# Designing an antibody Fv against a restriction endonuclease

The surface covered by the binder is a patch of helices and neighbouring loops, where charged, polar and hydrophobic side chains lie close together. It belongs to the target, a restriction endonuclease from unclassified Eubacteriales, of which this sequence may be one domain. Every structure and binding effect described here is computed, and none is measured.

Target sequence: MDGREFERFCAMLLQKNGFTKVQLTQASGDQGVDILAEKGGVQYAIQCKCYSSDLGNTPVQEVNAGRMIYGRHVGVVMTNRYFTRGAKEAAAQTNVLLWDRDTMKDFMRNI

Starting Fv: VH: EVQLQQSGPELVKPGASVKMSCKASGYTLTTKYSHWVKQKPGQGLEWIGYINLKSGETKYNEKFKGKATLTSDKSSSTAYMELSSLTSEDSAVYYCARGYDFEYWGQGTLVTVSA VL: DIVMTQSPATLSVTPGDRVSLSCRASQSIFDFIHWYRQKSHESPRLLIKYADELESGIPSRFSGSGSGSDFTLSINSVEPEDVGVYYCQNRMILPITFGSGTKLEIK

In silico complex, binder last:
């Protein structure tokens, strides 16, 4: 329940921050991707995670696989928390960006 | 250090309007949002709205639409709030708060509406 | 509008006590909650952002916890200067809303 609400909130934040073609995927987070979006010609596949603790490498792996299925240039894990060192290391080896609480705060400055 | 200076107390009659100010001094890169908050004596806090000092964009709590008007002077880093058609229910301290996260608060402006 | 419900309304304590103040949101706000203290005749002061992030300059005896709809502000050893009213605040969506406050008193 909170997960789908969080996805909708993230989608709104993206729209307010210059992303276009912002689309929520099916409620199940199809293929590890919750949101599709575009900005500056770049196509994004985004997984949203609302946790009480830091995220490990699993969401990074999931969204990287999912971005390939959706044919997107870049994967993103977006969260209201932070990432572990393992998650950062995994992202550095893939086309996955990590958008943590600090990134979300930057997006929220536009609302 | 960032400081917010609000205009002085106002004693006004019912039906009148009052315009108060909130000026920031010091480092202000994170203070482009100016929020306004009402607090009646002995009571809690009520958000009125904000104005973005850079863009002029405003957002209002629906309860205060038609009552409060937010404006700004970008060059002086000053935000203004005008309250119209005053009644005794408008007697309160009005705070400005700057920053997205309400990091900085002014000292408050006391408005007293008395016949 | 998101209603923020604080309890207790008043808390009377002895210096050195550990205290916890409760705030419940009427719907999930994830961790988009702030806490403030307002001393008598002063403006509010930001203490905690985003449920658990301590604001710069705030003593480490203050902490926050919770996510979703249930949140707690804790003071692990109350000092006399902590007297005041504590407010929680929804920072997820407009309109921004505050709880009714918890008054902290020293016995």
């Amino acid at each position: 329940m909170d997960g789908r609400e969080f996805e909708r909130f993230c989608a709104m934040l993206l729209q307010k921050n210059g992303f276009t073609k912002v689309q929520l995927t099916q409620a199940s987070g199809d293929q590890g991707v919750d949101i599709l979006a575009e900005k500056g010609g770049v196509q994004y596949a985004i997984q949203c995670k609302c946790y009480s603790s830091d995220l490990g490498n699993t969401p990074v792996q999931e969204v990287n696989a999912g971005r390939m299925i959706y044919g997107r240039h870049v994967g993103v894990v977006m969260t209201n928390r932070y990432f572990t060192r393992g998650a950062k290391e995994a992202a550095a080896q893939t086309n996955v960006l990590l958008w943590d609480r600090d990134t979300m705060k930057d997006f929220m400055r536009n609302i | 250090e960032v400081q917010l200076q609000q205009s002085g107390p106002e004693l006004v009659k019912p039906g009148a309007s009052v315009k108060m100010s909130c000026k920031a001094s010091g480092y202000t890169l994170t203070t482009k949002y100016s929020h306004w908050v009402k607090q009646k004596p002995g009571q809690g806090l009520e958000w009125i709205g904000y104005i973005n000092l850079k863009s002029g964009e405003t957002k209002y709590n629906e309860k205060f639409k038609g009552k409060a008007t937010l404006t700004s002077d970008k060059s002086s880093s000053t935000a203004y709030m005008e309250l119209s058609s005053l009644t005794s229910e408008d007697s309160a301290v009005y705070y400005c708060a700057r920053g997205y996260d309400f990091e900085y608060w002014g000292q408050g402006t006391l408005v007293t509406v008395s016949a | 509008d998101i209603v923020m419900t604080q309890s207790p309304a008043t808390l009377s304590v002895t210096p050195g006590d550990r205290v916890s103040l409760s705030c419940r949101a009427s719907q999930s706000i994830f961790d988009f909650i702030h806490w403030y203290r307002q001393k008598s005749h002063e403006s509010p002061r930001l203490l905690i952002k985003y449920a658990d992030e301590l604001e710069s300059g705030i003593p480490s005896r203050f902490s926050g916890s919770g996510s979703g709809s249930d949140f707690t502000l804790s003071i692990n050893s109350v000092e006399p200067e902590d007297v005041g009213v504590y407010y929680c605040q929804n920072r997820m969506i407009l309109p921004i809303t505050f709880g009714s406050g918890t008054k902290l008193e020293i016995k």

Binder residues are marked VH or VL and are numbered sequentially along each chain. Each design is made from the best so far, called the reference, and compared with it.

1. What does VH p.Tyr100Trp, in CDR-H3, do for the starting Fv? It is predicted to be harmful. Neither version can be placed reliably on the target, so contacts cannot explain the effect of the larger ring. The starting Fv remains the reference.

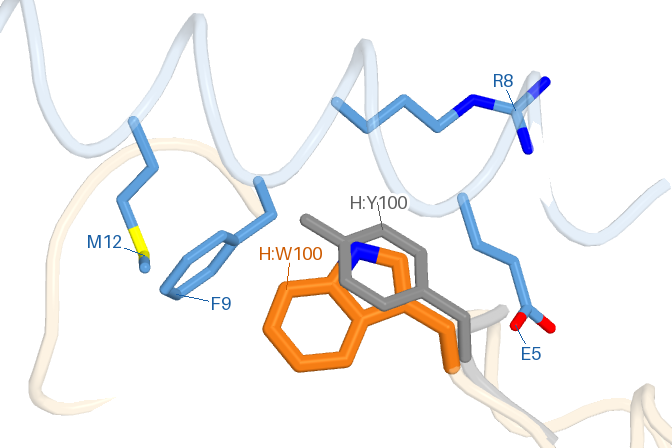
VH p.Tyr100Trp is overlaid near target Glu5, Arg8, Phe9 and Met12, with the old side chain gray, the new one orange and target residues blue. Throughout, dashed lines are the polar contacts of just the one model drawn; the text goes by what most predictions agree on, which may be fewer bonds.

2. How do VL p.Ser28Leu and p.Asp31Gln in CDR-L1 fare alongside VL p.Asp52Glu in CDR-L2? The combination is predicted to be harmful and is set aside. It adds a hydrophobic side chain, removes one acid and lengthens another, but with no dependable binding orientation, the cause is unclear.

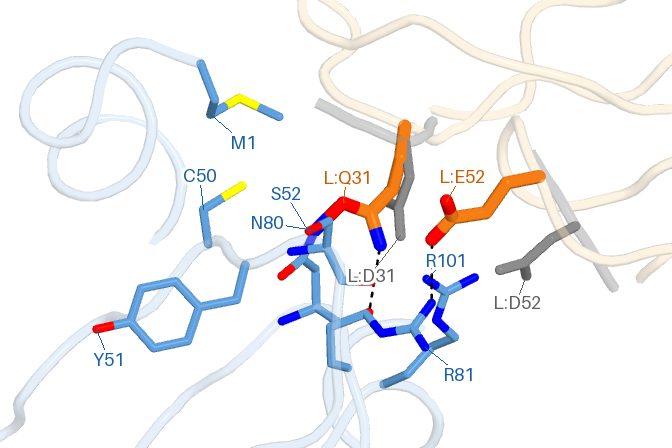
VL p.Asp31Gln and p.Asp52Glu appear with target residues including Asn80, Arg81 and Arg101.

3. What follows from VH p.Tyr33Glu, in CDR-H1? This replacement is predicted to be very helpful. The Fv now takes a well-defined position, with VH Glu33 forming a salt bridge to target Arg109. Exchanging a neutral ring for a complementary charge probably gives it an anchor. This design becomes the reference.

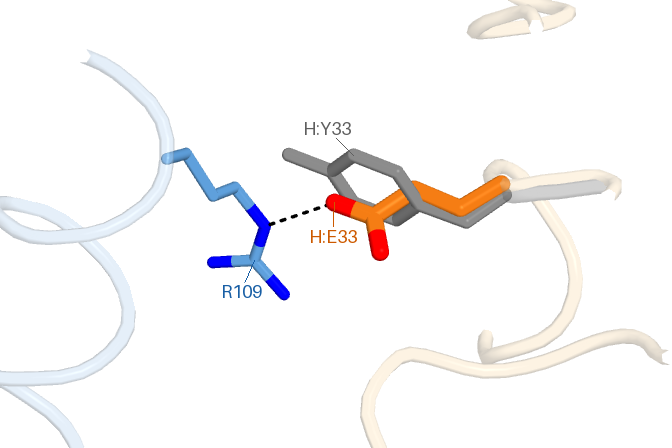
VH p.Tyr33Glu is shown beside target Arg109, with the old binder laid onto the new pose.

4. What if VH p.Glu33Tyr is combined with VH p.Tyr100Phe and, in CDR-L3, VL p.Met92Val? The predicted effect is very harmful, and the reference stands. In the reference, VH Glu33 pairs with target Arg109, VH Tyr100 rests against target Lys105 and Arg109, and VL Met92 meets target Phe9. The new design has no reliable placement. Undoing the glutamate could be enough to explain this, though the other replacements may contribute.

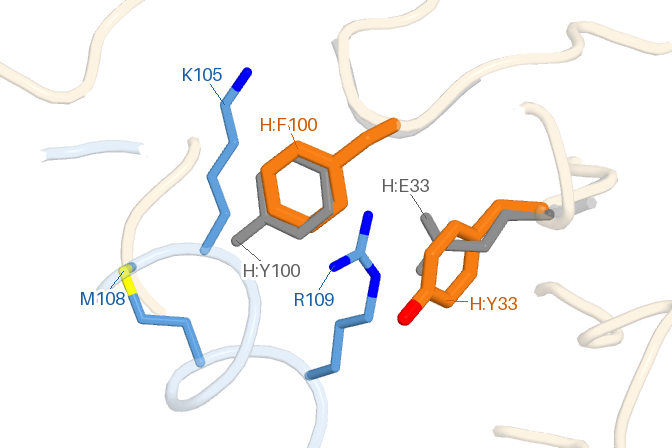
VH p.Tyr100Phe and p.Glu33Tyr are overlaid on the earlier pose near target Lys105, Met108 and Arg109.

5. How does VH p.Tyr100Leu work with VL p.Tyr50Val, in CDR-L2? Together they are predicted to be very harmful, and neither is kept. In the reference, these tyrosines lie against target Arg101, Lys105 and Arg109, and VL Tyr50 also hydrogen-bonds to that lysine. Without them, the Fv's position becomes uncertain. Broad rings may cover these long target side chains better than branched aliphatic groups do.

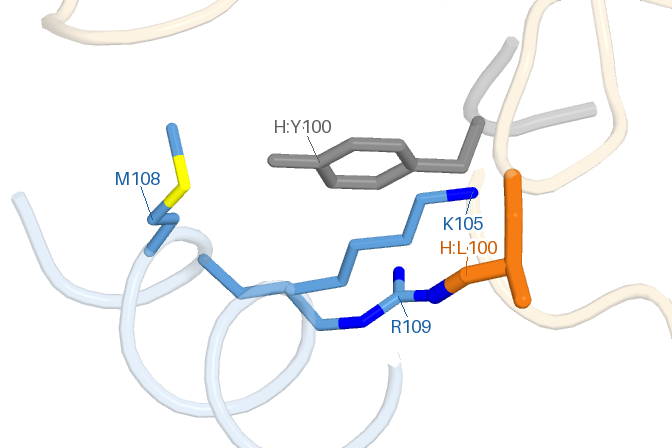
VH p.Tyr100Leu is drawn with target Lys105, Met108 and Arg109.

6. What comes of VH p.Glu57Lys in CDR-H2 together with VL p.Leu94Tyr in CDR-L3? The pair is predicted to be helpful. VH Glu57 has no lasting target contact, whereas the lysine donates a hydrogen bond to the backbone of target Arg109, which a carboxylate cannot do. VL Tyr94 sits against target Ile111, as the leucine does. The new bond is a plausible source of the gain, but neither replacement is tested alone. Both enter the reference.

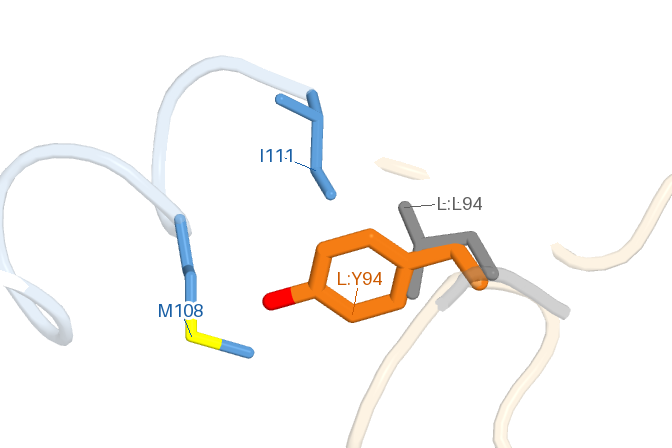
VL p.Leu94Tyr is shown near target Met108 and Ile111.

7. What happens when VH p.Tyr100Trp is paired with VL p.Met92Lys? This design is predicted to be helpful and becomes the reference. VH Trp100 keeps the tyrosine's contacts with target Lys105 and Arg109 and also reaches target Met108. VL Lys92 still lies against target Phe9, while its charged tip pairs with target Glu5. These gains seem to outweigh a lost salt bridge between VL Asp31 and target Arg81. The contrast with the first design may reflect the now settled orientation, or the lysine may supply the benefit.

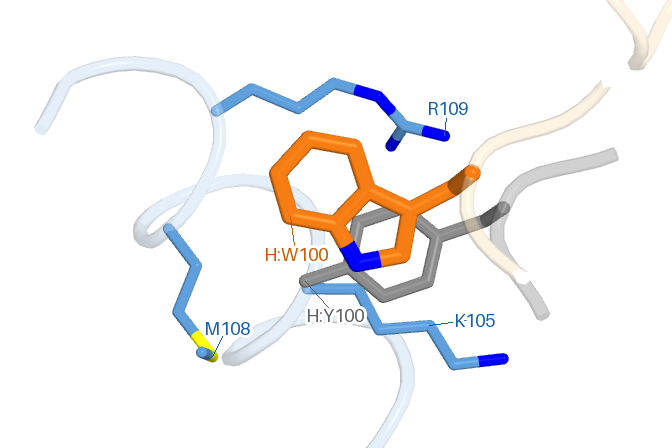
VH p.Tyr100Trp appears with target Lys105, Met108 and Arg109.

8. What is the effect of VH p.Glu33Gln alone? It is predicted to be very harmful and is dropped. Glutamine has nearly the shape of glutamate but no charge, and the salt bridge to target Arg109 fades to a glancing contact. VH Lys57 and VH Lys59 lose their hydrogen bonds to the backbone of target Arg109 and Ile111, and VH Trp100 leaves target Lys105. New salt bridges from VL Asp52 and VL Glu53 do not compensate, suggesting that the charge holds VH in place.

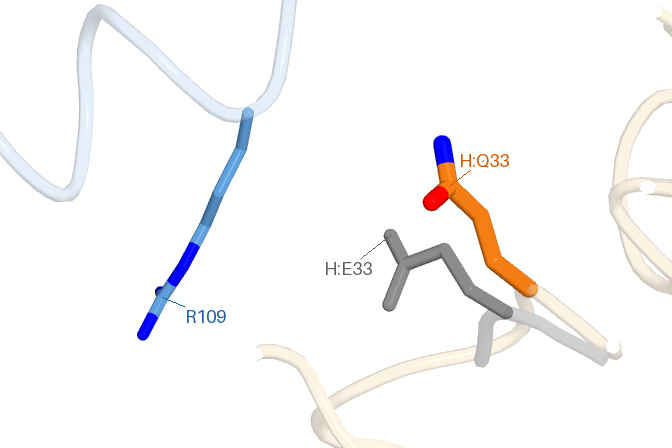
VH p.Glu33Gln is shown beside target Arg109, with the old binder laid onto the new pose.

9. How does the Fv respond to VL p.Asp31Gly and p.Phe32Leu in CDR-L1, plus VL p.Tyr50Phe? The set is predicted to be very harmful, leaving the reference unchanged. Glycine gives up the aspartate's hydrogen bond to target Asn80 and its salt bridge to target Arg101. VL Leu32 retains target Phe9 and Met108 but loses Asn80, while VL Phe50 keeps the tyrosine's contacts. The backbone of VL Phe30 gains a bond to target Asn80, but VH Lys57 and VH Lys59 release the target backbone. Lost polar contacts probably matter, though no single replacement can be blamed.

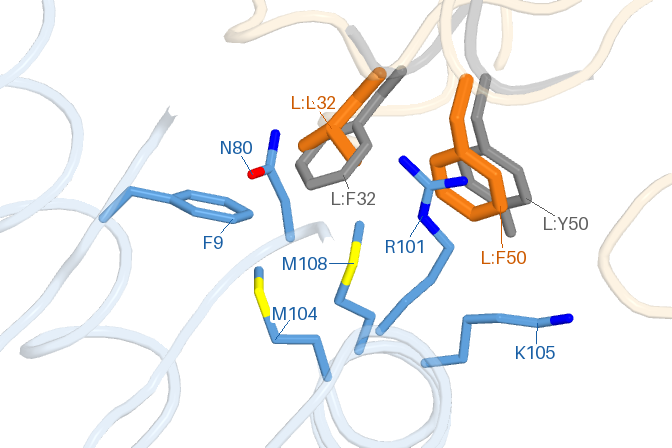
VL p.Phe32Leu and p.Tyr50Phe are drawn with target residues including Phe9, Asn80, Arg101, Lys105 and Met108.

10. What about VL p.Tyr50Phe with VL p.Lys92Val? A harmful effect is predicted, so both are discarded. VL Phe50 still lies along target Arg101 and Lys105, and VL Val92 still meets target Phe9. Valine cannot pair with target Glu5, however, which is the likeliest cost, although the missing tyrosine hydroxyl may also matter.

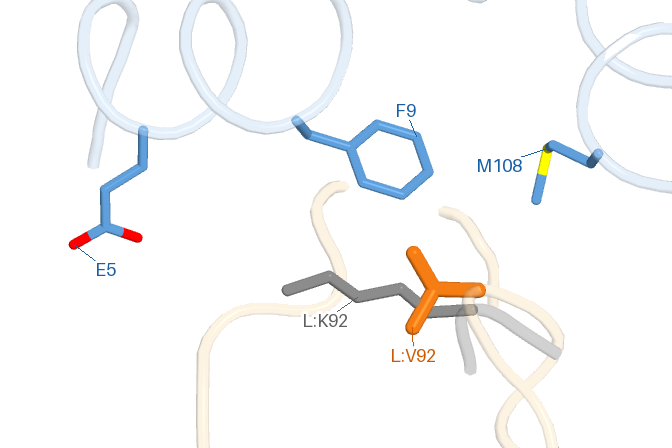
VL p.Lys92Val appears with target Glu5, Phe9 and Met108.

11. Where do VH p.Lys57Ser, VL p.Tyr50Asp and VL p.Asp52Glu lead? They are predicted to be very harmful, and the reference holds. VL Asp50 gains a salt bridge to target Arg101 but gives up the ring's contact with target Lys105. VH Ser57 loses the backbone bond to target Arg109, and VL Glu52, though still acidic, no longer pairs with target Arg81. VL Phe32 also leaves target Phe9, and VL Glu53 loses its bridge to target Arg101, so the new charge pair may merely displace an existing one.

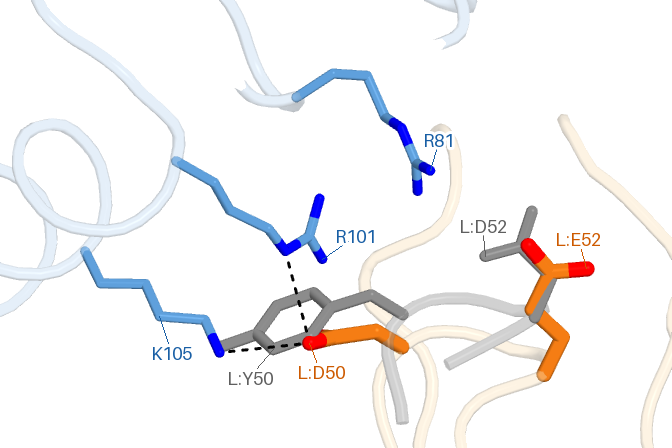
VL p.Tyr50Asp and p.Asp52Glu are shown with target Arg81, Arg101 and Lys105.

12. What results from VH p.Lys57Arg with VL p.Asp52Tyr and p.Tyr94Thr? The combination is predicted to be harmless but essentially neutral, so the reference stays. VH Arg57 keeps the backbone bond to target Arg109 and adds hydrogen bonding and close contact with target Asn110. VL Tyr52 trades the salt bridge with target Arg81 for packing against that residue and target Ser52, while VL Thr94 loses target Ile111. VL Asp31 switches from target Arg101 to Arg81, which VL Glu53 also engages. Gains and losses appear to cancel.

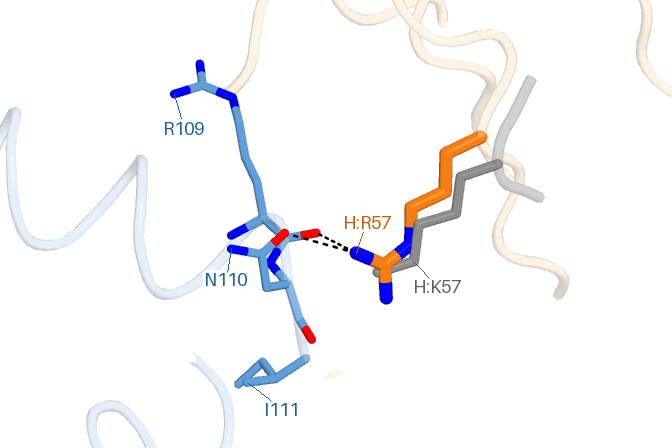
VH p.Lys57Arg is drawn beside target Arg109, Asn110 and Ile111.

13. How does VL p.Asp31Tyr fare by itself? It is predicted to be very harmful and is not retained. The ring touches target Asn80 and Arg101 but lacks the aspartate's hydrogen bond and salt bridge to them. CDR-L2 gains polar contacts with target Arg101 and Lys105, yet VH Glu33, Lys57 and Lys59 all lose their bonds to the target. The bulky, uncharged ring may shift the whole Fv.

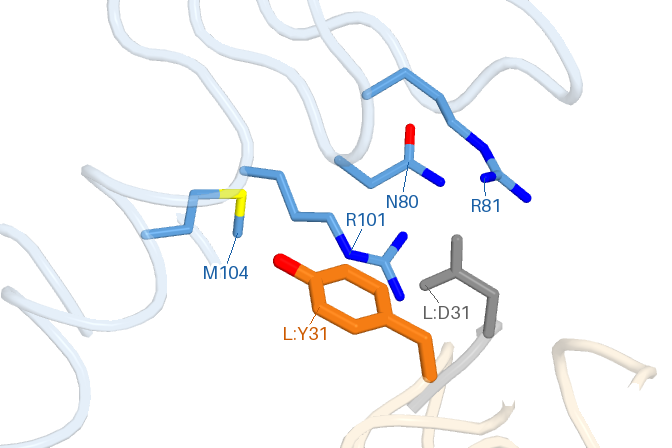
VL p.Asp31Tyr appears with target Asn80, Arg81, Arg101 and Met104.

14. What do VL p.Ser28Tyr and p.Lys92Thr do together? They are predicted to be harmful, and neither goes forward. VL Tyr28 rests against target Asp2 and Glu5, where serine only grazes the latter. VL Thr92 loses the salt bridge to target Glu5 and merely brushes target Phe9, Met108 and Ile111. Other VL contacts form, but VL Phe32 leaves target Phe9, and VH Lys57 and VH Lys59 lose their backbone bonds. Threonine plausibly lacks both the reach and the charge this site favors.

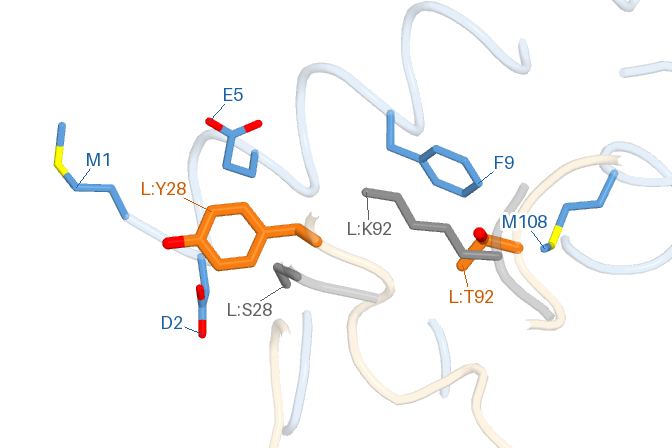
VL p.Lys92Thr and p.Ser28Tyr are shown with target residues including Asp2, Glu5, Phe9 and Met108.

15. What is the outcome of VH p.Glu33Asp with VL p.Tyr50His and p.Tyr94Arg? These replacements are predicted to be harmful, so the reference remains. VH Asp33 still pairs with target Arg109, VL His50 still meets target Arg101 and Lys105, and VL Arg94 keeps contact with target Ile111 while bonding to its backbone. These local contacts do not explain the decline. It may come from VH Lys57 and VH Lys59 losing their bonds to the target backbone.

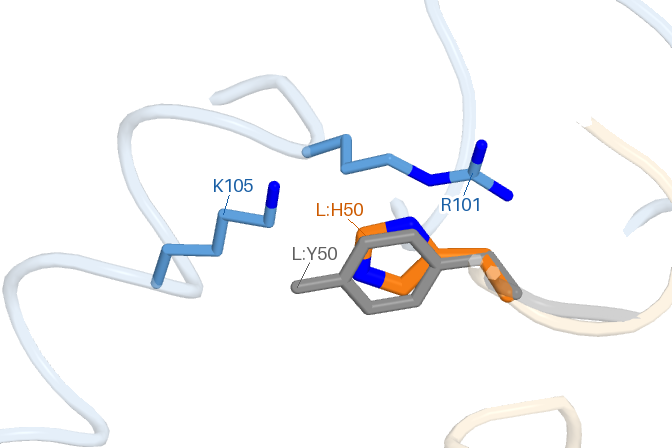
VL p.Tyr50His is drawn with target Arg101 and Lys105.

16. What happens with VL p.Phe30Arg, in CDR-L1? The replacement is predicted to be very harmful and is rejected. VL Phe30 nestles among target Glu5, Phe6, Phe9 and Cys50, whereas the arginine design has no dependable placement. Despite the nearby glutamate, this largely hydrophobic site probably cannot accommodate a charge in place of the ring.

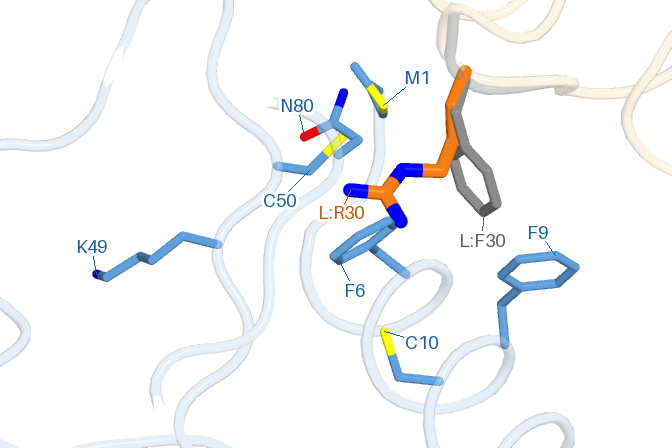
VL p.Phe30Arg is overlaid on the earlier pose among target residues including Phe6, Phe9 and Cys50.

17. How do VH p.Thr31Asp in CDR-H1, VH p.Lys54Asp in CDR-H2 and VL p.Tyr94Phe combine? They are predicted to be helpful, and all enter the reference. VH Asp31 forms a salt bridge with target Arg109, where threonine makes no lasting contact. Neither residue at VH position 54 steadily touches the target, though an acid may better suit this basic region at a distance. VL Phe94 keeps the contact with target Ile111 without a hydroxyl. The separate contributions remain unresolved.

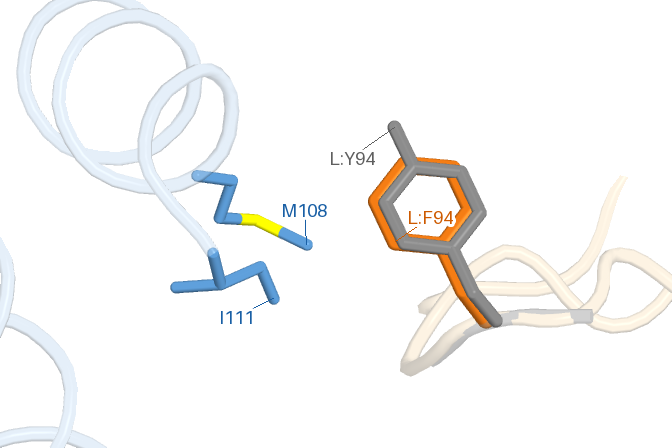
VL p.Tyr94Phe appears beside target Met108 and Ile111.

Design 17 is the best overall and is predicted to be a large improvement on the start. It carries VH p.Thr31Asp, p.Tyr33Glu, p.Lys54Asp, p.Glu57Lys and p.Tyr100Trp, with VL p.Met92Lys and p.Leu94Phe.

Final Fv: VH: EVQLQQSGPELVKPGASVKMSCKASGYTLTDKESHWVKQKPGQGLEWIGYINLDSGKTKYNEKFKGKATLTSDKSSSTAYMELSSLTSEDSAVYYCARGWDFEYWGQGTLVTVSA VL: DIVMTQSPATLSVTPGDRVSLSCRASQSIFDFIHWYRQKSHESPRLLIKYADELESGIPSRFSGSGSGSDFTLSINSVEPEDVGVYYCQNRKIFPITFGSGTKLEIK

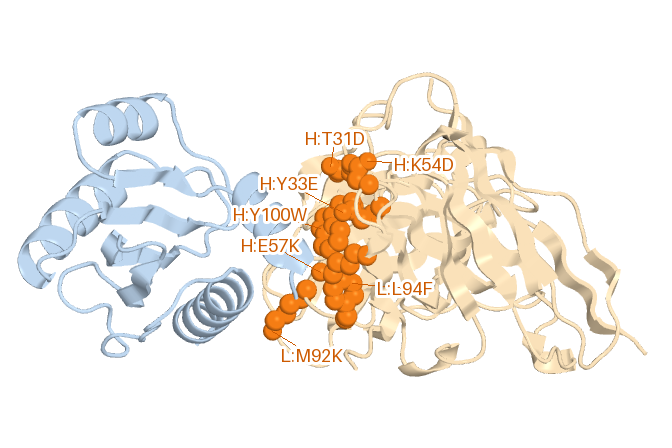
The whole final complex shows the target in pale blue and the binder in pale orange, with side chains that differ from the start as orange spheres.

The predictions favor acids facing this target's basic residues. The clearest cases are VH Glu33 at target Arg109 and VL Asp31 at target Arg101 and Asn80, each supported by single replacements. In the final model, VH Asp31 also pairs with target Arg109, VH Asp101 with target Lys105, VL Asp52 with target Arg81 and VL Glu53 with target Arg101.

They also favor aromatic rings over the nonpolar surface, most clearly VL Phe30 against target Phe6, Phe9 and Cys50. Support for VL Phe32, VL Tyr50, VL Phe94 and VH Trp100 comes from combined replacements and is less certain. So is the case for long basic side chains at VL position 92, spanning target Phe9 and Glu5, and at VH position 57, which joins VH Lys59 in bonding to the target's C-terminal backbone.

The predictions argue against neutralizing VH Glu33 or VL Asp31, putting arginine in place of VL Phe30, shortening VL Lys92 or exchanging the central rings for smaller side chains. A new local contact is not expected to help if it costs VH its hold around target Arg109.